Engineer: A histidine on a strand of Protein yippee-like, from Pteridaceae, sits where our nanobody's CDR3 loop meets this target.

The target sequence is MEGPRIYSCSKCRSSIAFHDDIISKAFHGKKGRAYLFADVSGVDIGPKVDRPLLTGLHTVADIKCSNCHELLGWKYLKAYEVSQKYKEGKYILEKATIMKENW

The starting nanobody is DVQLVESGGGLVQAGGSLRVSCAASGRTFSITVMGWFRQAPGKEREFVAAIVLGSGRTYYADSVKGRFTISRDSAKNTVYLQMNSLKPEDTAVYYCAAVENADYFNEEDEDEYDYWGQGTQVTVSS

Computed backbone of the complex, before any changes:
Amino acid sequence: MEGPRIYSCSKCRSSIAFHDDIISKAFHGKKGRAYLFADVSGVDIGPKVDRPLLTGLHTVADIKCSNCHELLGWKYLKAYEVSQKYKEGKYILEKATIMKENW
Amino acid sequence: DVQLVESGGGLVQAGGSLRVSCAASGRTFSITVMGWFRQAPGKEREFVAAIVLGSGRTYYADSVKGRFTISRDSAKNTVYLQMNSLKPEDTAVYYCAAVENADYFNEEDEDEYDYWGQGTQVTVSS
């Protein structure tokens, strides 16, 4: 059976993201390794907050699994450093919160 | 990819000073943190110092605070470790390490670092 390669919520296995939407696997989040995605699905986007990240100030919104409400990562809404603006509109998924499905 | 090359190691008498450098090359635009670890014979590799390239914020192991200073060049591709008041216990291979795209980061955890240099020997004679 050949479907698209997907990542699912590690807690409830709800579908979250396509492998093909990965922009970079070379990120670090709160729980270790993280992946930057162009798009995700099946998530609830939380309130905007300003965070003083190591890469500078960002406005972000946490993203949670819509099915089981597990915190999966965040969406970058605004980056205040010019070098970081490529992240705007993109999503971080913490590797520890997702699992490969249909691979 | 990213390559890290250390230089400046050598032999120095206790109480002396030495400066080691680490130059990053390749796809360096995404490097967020550079740091130094060291490994003495028969011991585990341990954290020494790190610098966040964008902000200049620095971190030091307790054993080197006040004696070692990490800094960066204006191009943010080279970091330096100025080591003063050296002790025989500072004898080790000093490794440069680097991390990409770290919004969060545990600077002391070697498993968090993406790239490593080959190391430069520092020997402090008594």
């Amino acid at each position: 059976m050949e479907g698209p390669r997907i990542y699912s919520c590690s807690k409830c296995r709800s579908s979250i993201a396509f492998h093909d939407d990965i922009i970079s696997k070379a990120f670090h989040g709160k729980k270790g390794r993280a992946y930057l995605f162009a798009d995700v699905s099946g998530v609830d986007i939380g309130p905007k907050v300003d965070r003083p990240l190591l890469t500078g100030l960002h406005t972000v919104a946490d993203i949670k699994c819509s099915n089981c409400h597990e915190l999966l990562g965040w969406k970058y809404l605004k980056a205040y450093e010019v070098s970081q603006k490529y992240k705007e509109g993109k999503y971080i998924l913490e590797k520890a919160t997702i699992m490969k499905e249909n691979w | 990819d990213v390559q890290l090359v250390e230089s400046g190691g050598g032999l120095v008498q206790a109480g002396g000073s030495l400066r080691v450098s680490c130059a990053a090359s390749g796809r360096t635009f995404s490097i967020t943190v550079m740091g130094w670890f060291r490994q003495a014979p028969g011991k585990e590799r341990e954290f020494v110092a790190a610098i966040v390239l964008g902000s200049g914020r620095t971190y030091y192991a307790d054993s080197v605070k006040g004696r070692f200073t990490i800094s960066r060049d204006s191009a943010k591709n080279t970091v330096y470790l100025q080591m003063n008041s050296l002790k025989p216990e500072d004898t080790a291979v000093y490794y440069c390490a680097a991390v990409e795209n770290a919004d969060y980061f545990n600077e002391e955890d070697e498993d968090e670092y993406d790239y490593w240099g080959q190391g430069t020997q520092v020997t402090v004679s008594s």

Analyst: Everything said here about structures and binding comes from computational prediction rather than measurement.

Engineer: What does E112W do in CDR3? The glutamate's backbone hydrogen-bonds to that histidine, target H28.

Analyst: It scores above the start and becomes the current lead. Tryptophan keeps the bond and rests against target H28 and G32, so its broad ring probably adds useful packing.

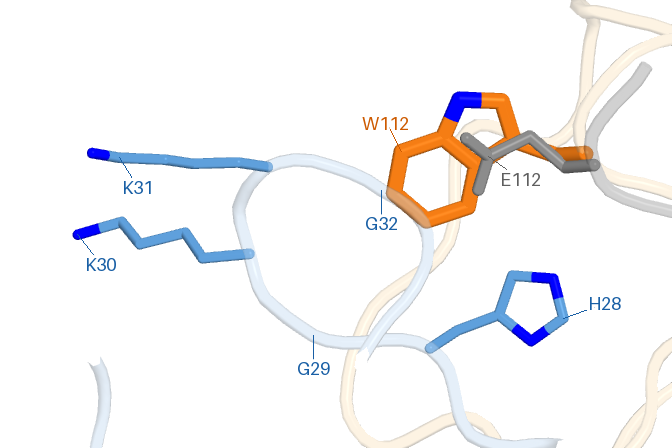
E112W beside target H28 and G32, with the old side chain gray, the new orange and target residues blue. Each close-up shows one of several predicted models, with close polar atoms joined by dashes; the discussion ignores those that don't recur across predictions.

Engineer: And Y104W/F105Y in CDR3? Y104 lies against target G29, K30, L53 and W74, and F105 against target L54.

Analyst: That candidate ranks far lower than the current lead. Y105 still meets target L54, while W104 trades target L53 and W74 for R51. Losing hydrophobic partners may hurt, though neither edit is isolated.

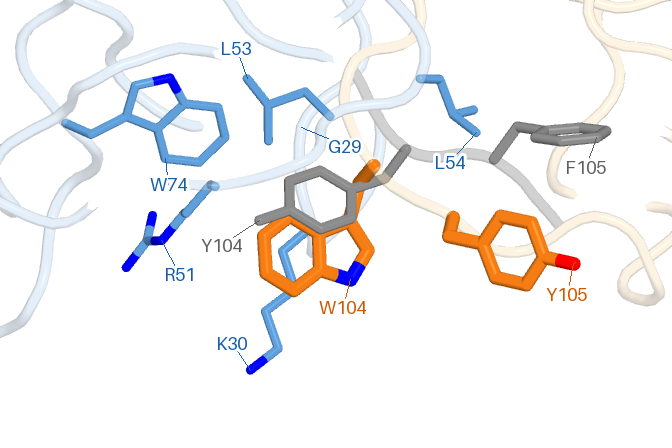
Y104W/F105Y with target R51, L53, L54 and W74.

Engineer: CDR3's A102 only grazes target H28, L54 and T55. How about A102G?

Analyst: It underperforms in silico. Glycine grazes the same residues, but binder D103 stops packing against target Y76, perhaps because the loop loosens.

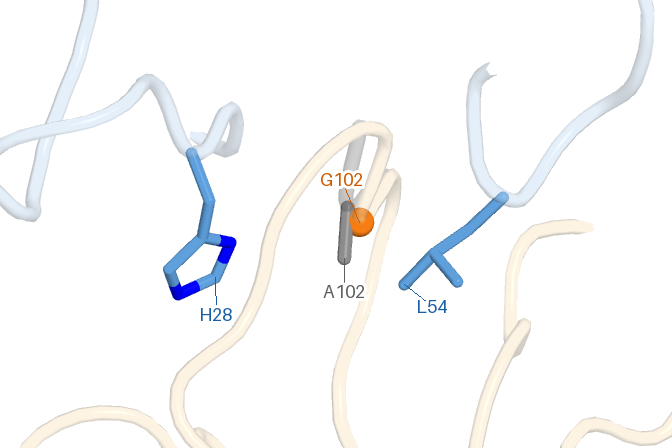
A102G near target H28 and L54.

Engineer: What of V99I, where CDR3 leans on target H28?

Analyst: It ranks about level, so valine stays. Isoleucine makes the same contact, and its extra carbon seems to add nothing.

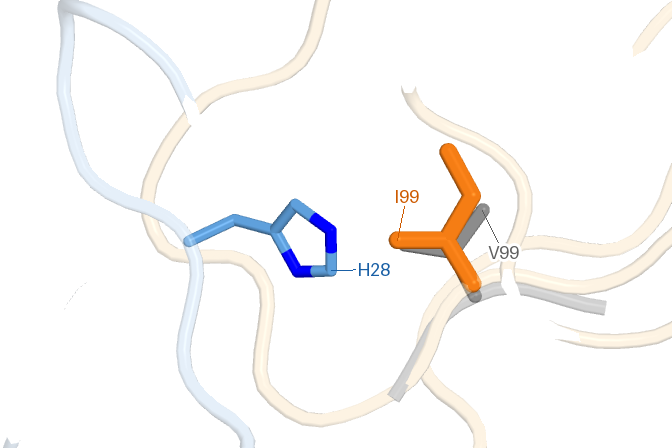
V99I beside target H28.

Engineer: Y104N replaces the ring touching target G29, K30, L53 and W74. How does it fare?

Analyst: It scores far below the current lead. Asparagine retains only target K30, probably being too short and polar for the hydrophobic patch.

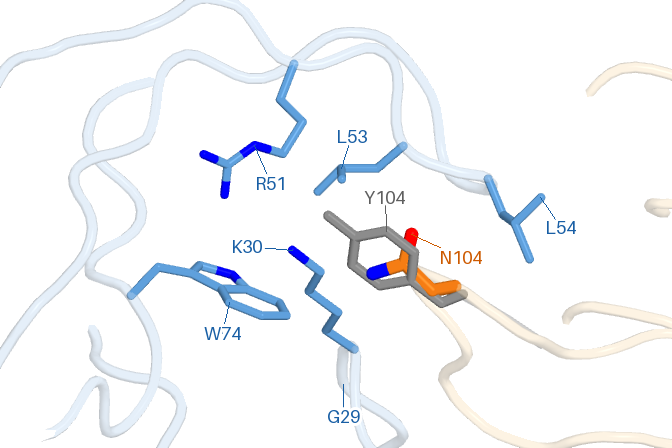
Y104N with target G29, K30, L53 and W74.

Engineer: What about D103M in CDR3? The aspartate makes backbone hydrogen bonds with target H28 and L54, contacts L53 and Y76, hydrogen-bonds to T55 and Y76, and forms a salt bridge with K87.

Analyst: It ranks far lower, and the nanobody cannot be placed reliably. Methionine lacks the carboxylate that likely anchors this polar network.

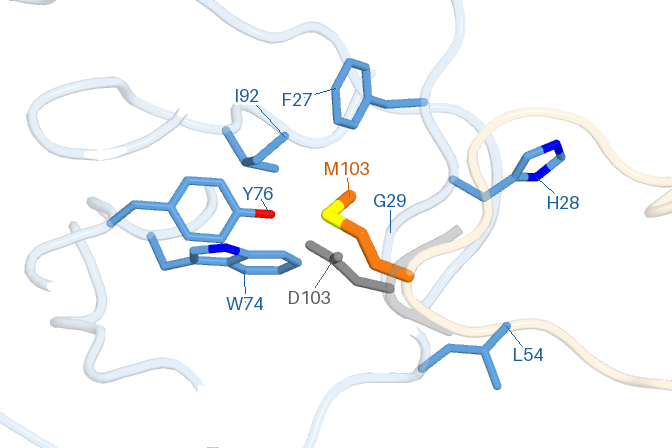
D103M among target H28, L54, W74 and Y76.

Engineer: And N101G/F105Y? CDR3's N101 hydrogen-bonds to the backbone of target A26 and H28 and touches F27, while binder F105 meets target L54.

Analyst: The pair underperforms badly, leaving no dependable binding geometry. Glycine may remove support along the target strand, but the blame cannot be apportioned.

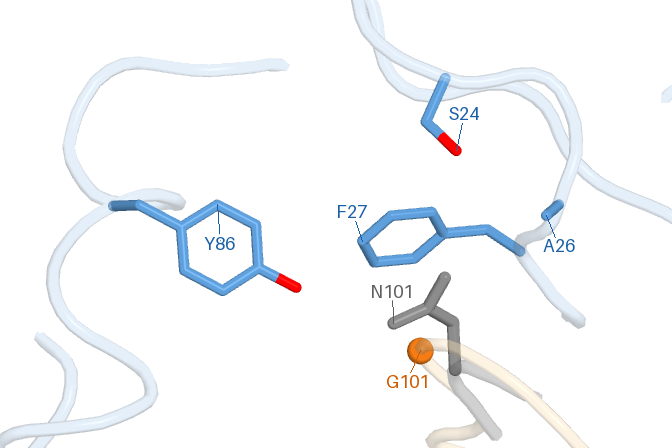
N101G near target A26, F27 and Y86.

Engineer: Y104F removes the hydroxyl from the ring against target G29, K30, L53 and W74. What happens?

Analyst: It scores below the current lead. Phenylalanine keeps all those partners, so the contacts don't explain the preference for tyrosine.

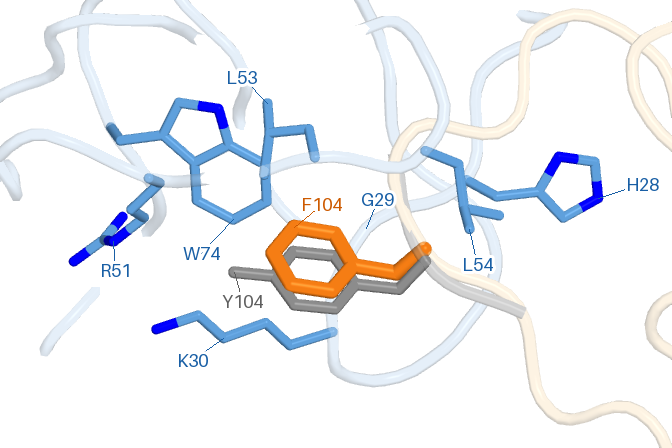
Y104F with target G29, K30, L53 and W74.

Engineer: How about A102L, at the alanine that brushes target H28, L54 and T55?

Analyst: It ranks far lower, with no trustworthy placement. Since glycine also falls short, this spot may need a small side chain that still restrains the backbone.

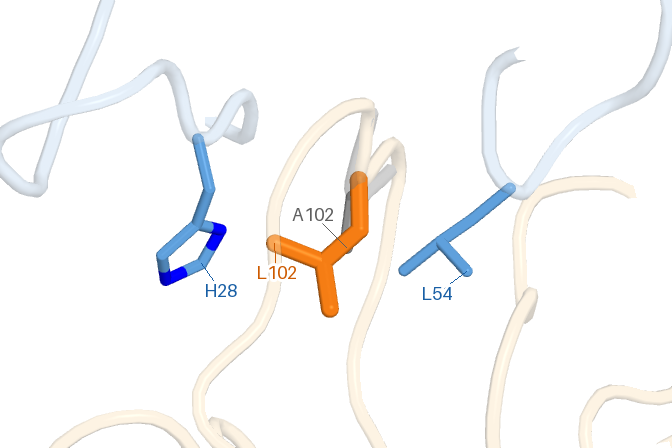
A102L near target H28 and L54.

Engineer: In CDR2, V52 rests on target L54. What does V52Q do?

Analyst: It underperforms the current lead. Glutamine still reaches that leucine, but a long, flexible polar chain probably fits it less neatly.

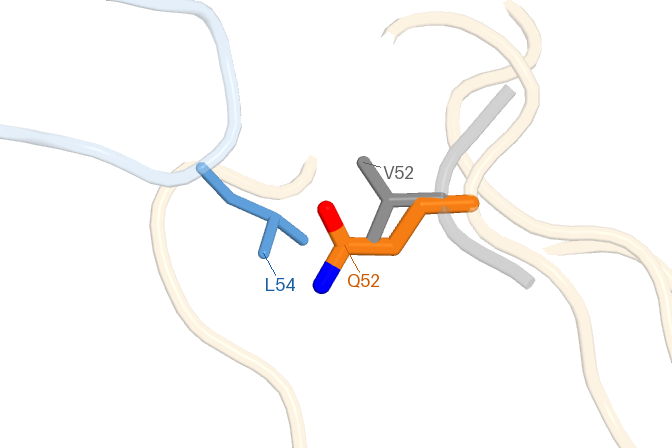
V52Q beside target L54.

Engineer: What about D103N? That aspartate's partners include target T55, Y76 and K87.

Analyst: The candidate scores far below the current lead. Asparagine keeps the backbone bonds and the hydrogen bond to target Y76, and gains contact with W74, but loses the T55 bond and K87 salt bridge. With the shape so similar, the negative charge is likely what matters.

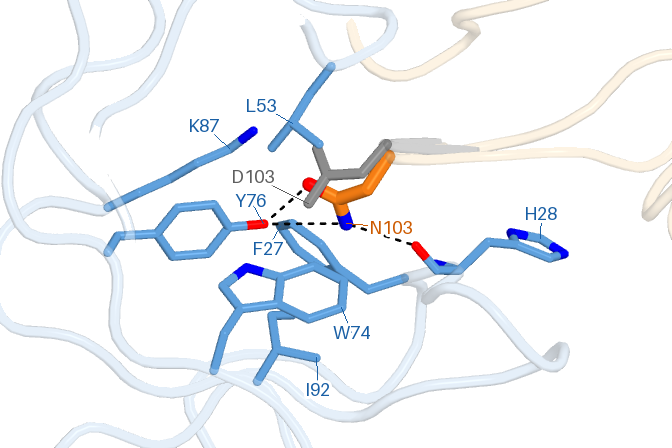
D103N among target H28, W74, Y76 and K87.

Engineer: And V52T/G54I in CDR2? The valine touches target L54, and the glycine has no consistent partner.

Analyst: This outperforms the current lead in silico, and both edits carry forward with E112W. T52 keeps target L54, I54 nestles against target T55, E81 and Q84, and binder T32 now meets target T55. Isoleucine's added packing is a plausible cause, though the edits aren't separated.

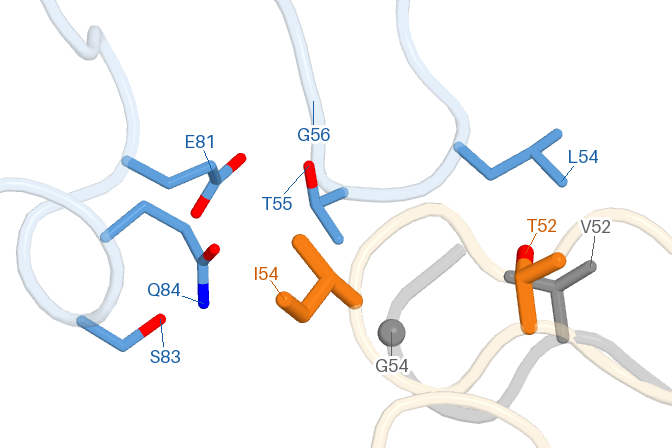
V52T/G54I with target L54, T55, E81 and Q84.

Engineer: How does T32I/Y59N fare? CDR1's T32 sits against target T55, and CDR2's Y59 skims target L54.

Analyst: It ranks far lower, and the complex has no reliable arrangement. Isoleucine might crowd the target threonine, or the tyrosine might support CDR2; either edit could be responsible.

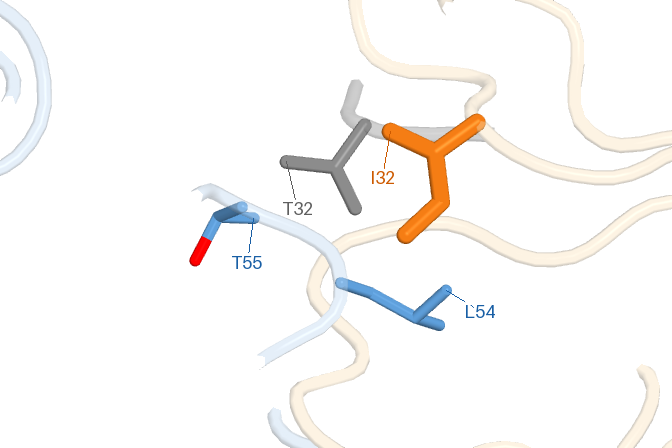
T32I near target L54 and T55.

Engineer: What of I54T, where the binder's isoleucine covers target T55, E81 and Q84?

Analyst: It scores below the current lead. Threonine exchanges that packing for a hydrogen bond to the backbone of target L54, suggesting that nonpolar bulk is worth more here.

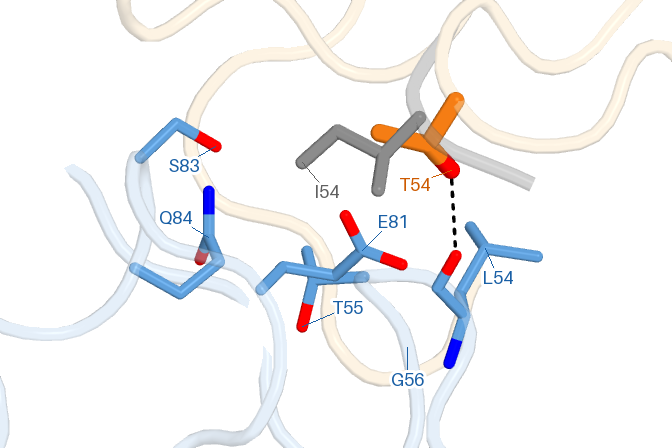
I54T with target L54, T55, E81 and Q84.

Engineer: Next door in CDR2, S55 makes only glancing contact with target L54. What about S55T?

Analyst: It ranks higher and becomes the current lead. Binder T55 hydrogen-bonds to the backbone of target L54, possibly because branching holds its hydroxyl in a suitable orientation.

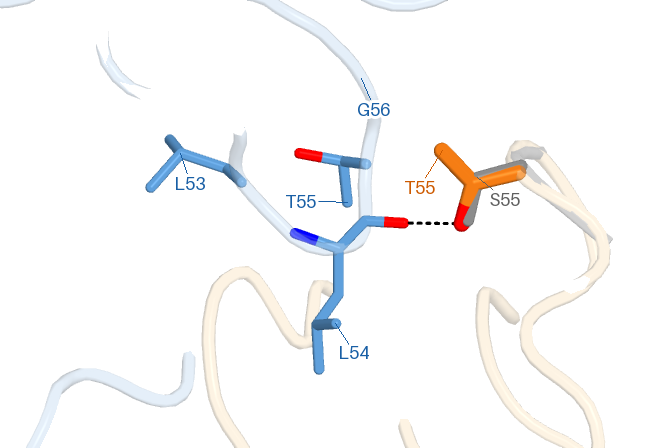
S55T beside target L53, L54, T55 and G56.

Engineer: And I54D/E100S? Binder I54 touches target T55, E81 and Q84, while CDR3's E100 contacts target A26 and bonds through its backbone to H28.

Analyst: Together they score far below the current lead. D54 swaps its packing for hydrogen bonds to target S83 and Q84, and S100 keeps target H28 but loses A26. Binder T55 also loses its bond, although binder T32, V33 and A102 gain contacts. A negative charge near target E81 may be unfavorable, but both edits could contribute.

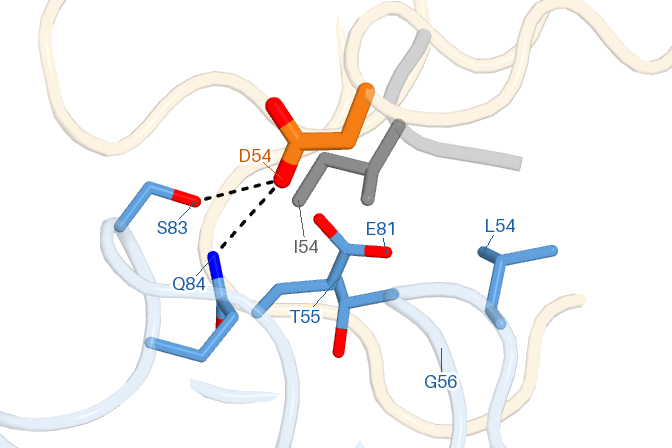
I54D with target E81, S83 and Q84.

Engineer: CDR1's S30 has no regular contact with the target. Does S30N change anything?

Analyst: The ranking is essentially unchanged, and serine stays. Asparagine just brushes target Y86, apparently too lightly to matter.

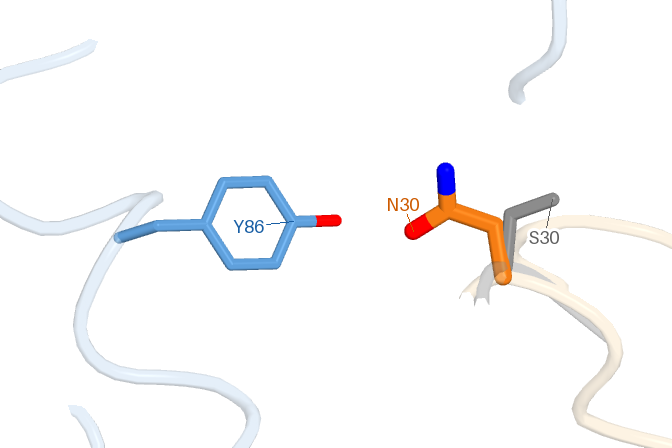
S30N near target Y86.

Engineer: What about T32V/F105L? The threonine lies against target T55 and the phenylalanine against target L54.

Analyst: It underperforms by a wide margin. Both replacements keep their partners and binder A102 gains packing with target H28, but binder T52 and R57 lose target L54. The grip around that leucine may loosen, though neither edit can be singled out.

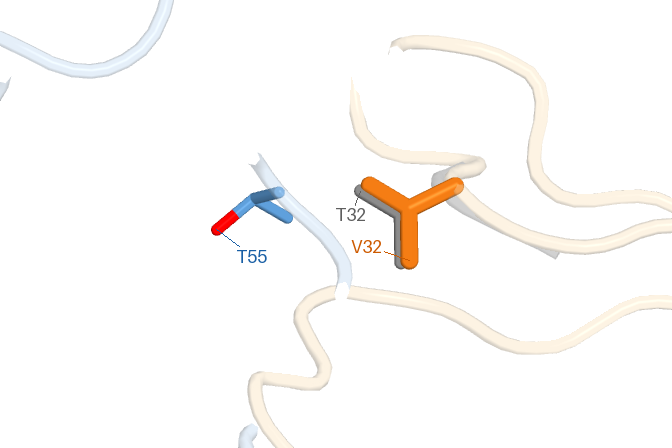
T32V beside target T55.

Engineer: Which design ranks highest overall?

Analyst: The one carrying E112W/V52T/G54I/S55T, which scores far above the start and has a confidently predicted interface.

Its sequence is DVQLVESGGGLVQAGGSLRVSCAASGRTFSITVMGWFRQAPGKEREFVAAITLITGRTYYADSVKGRFTISRDSAKNTVYLQMNSLKPEDTAVYYCAAVENADYFNEEDEDWYDYWGQGTQVTVSS

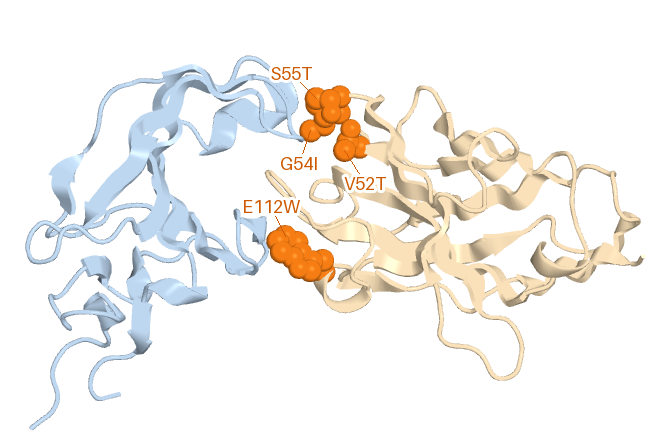
The final complex, with the target pale blue, the binder pale orange and side chains that differ from the start as orange spheres.

Engineer: So what does this target want from a binder?

Analyst: The predictions favor a CDR3 with aspartate at 103, facing target T55, Y76 and K87, and tyrosine at 104, against target L53 and W74. They also favor a small alanine at 102 and a broad tryptophan at 112 over target H28. Binder N101 follows the target strand and binder F105 meets target L54, though neither is edited alone.

In CDR2, they favor compact side chains around target L54, with threonine at 55 bonding to its backbone and valine or threonine at 52. Isoleucine at binder position 54 extends the packing toward target E81 and Q84.

They disfavor neutralizing 103, replacing the tyrosine at 104 even with another aromatic, glycine or leucine at 102, glutamine at 52 and polar replacements for the isoleucine at 54. Changing binder T32 also looks risky, although that evidence comes only from paired edits.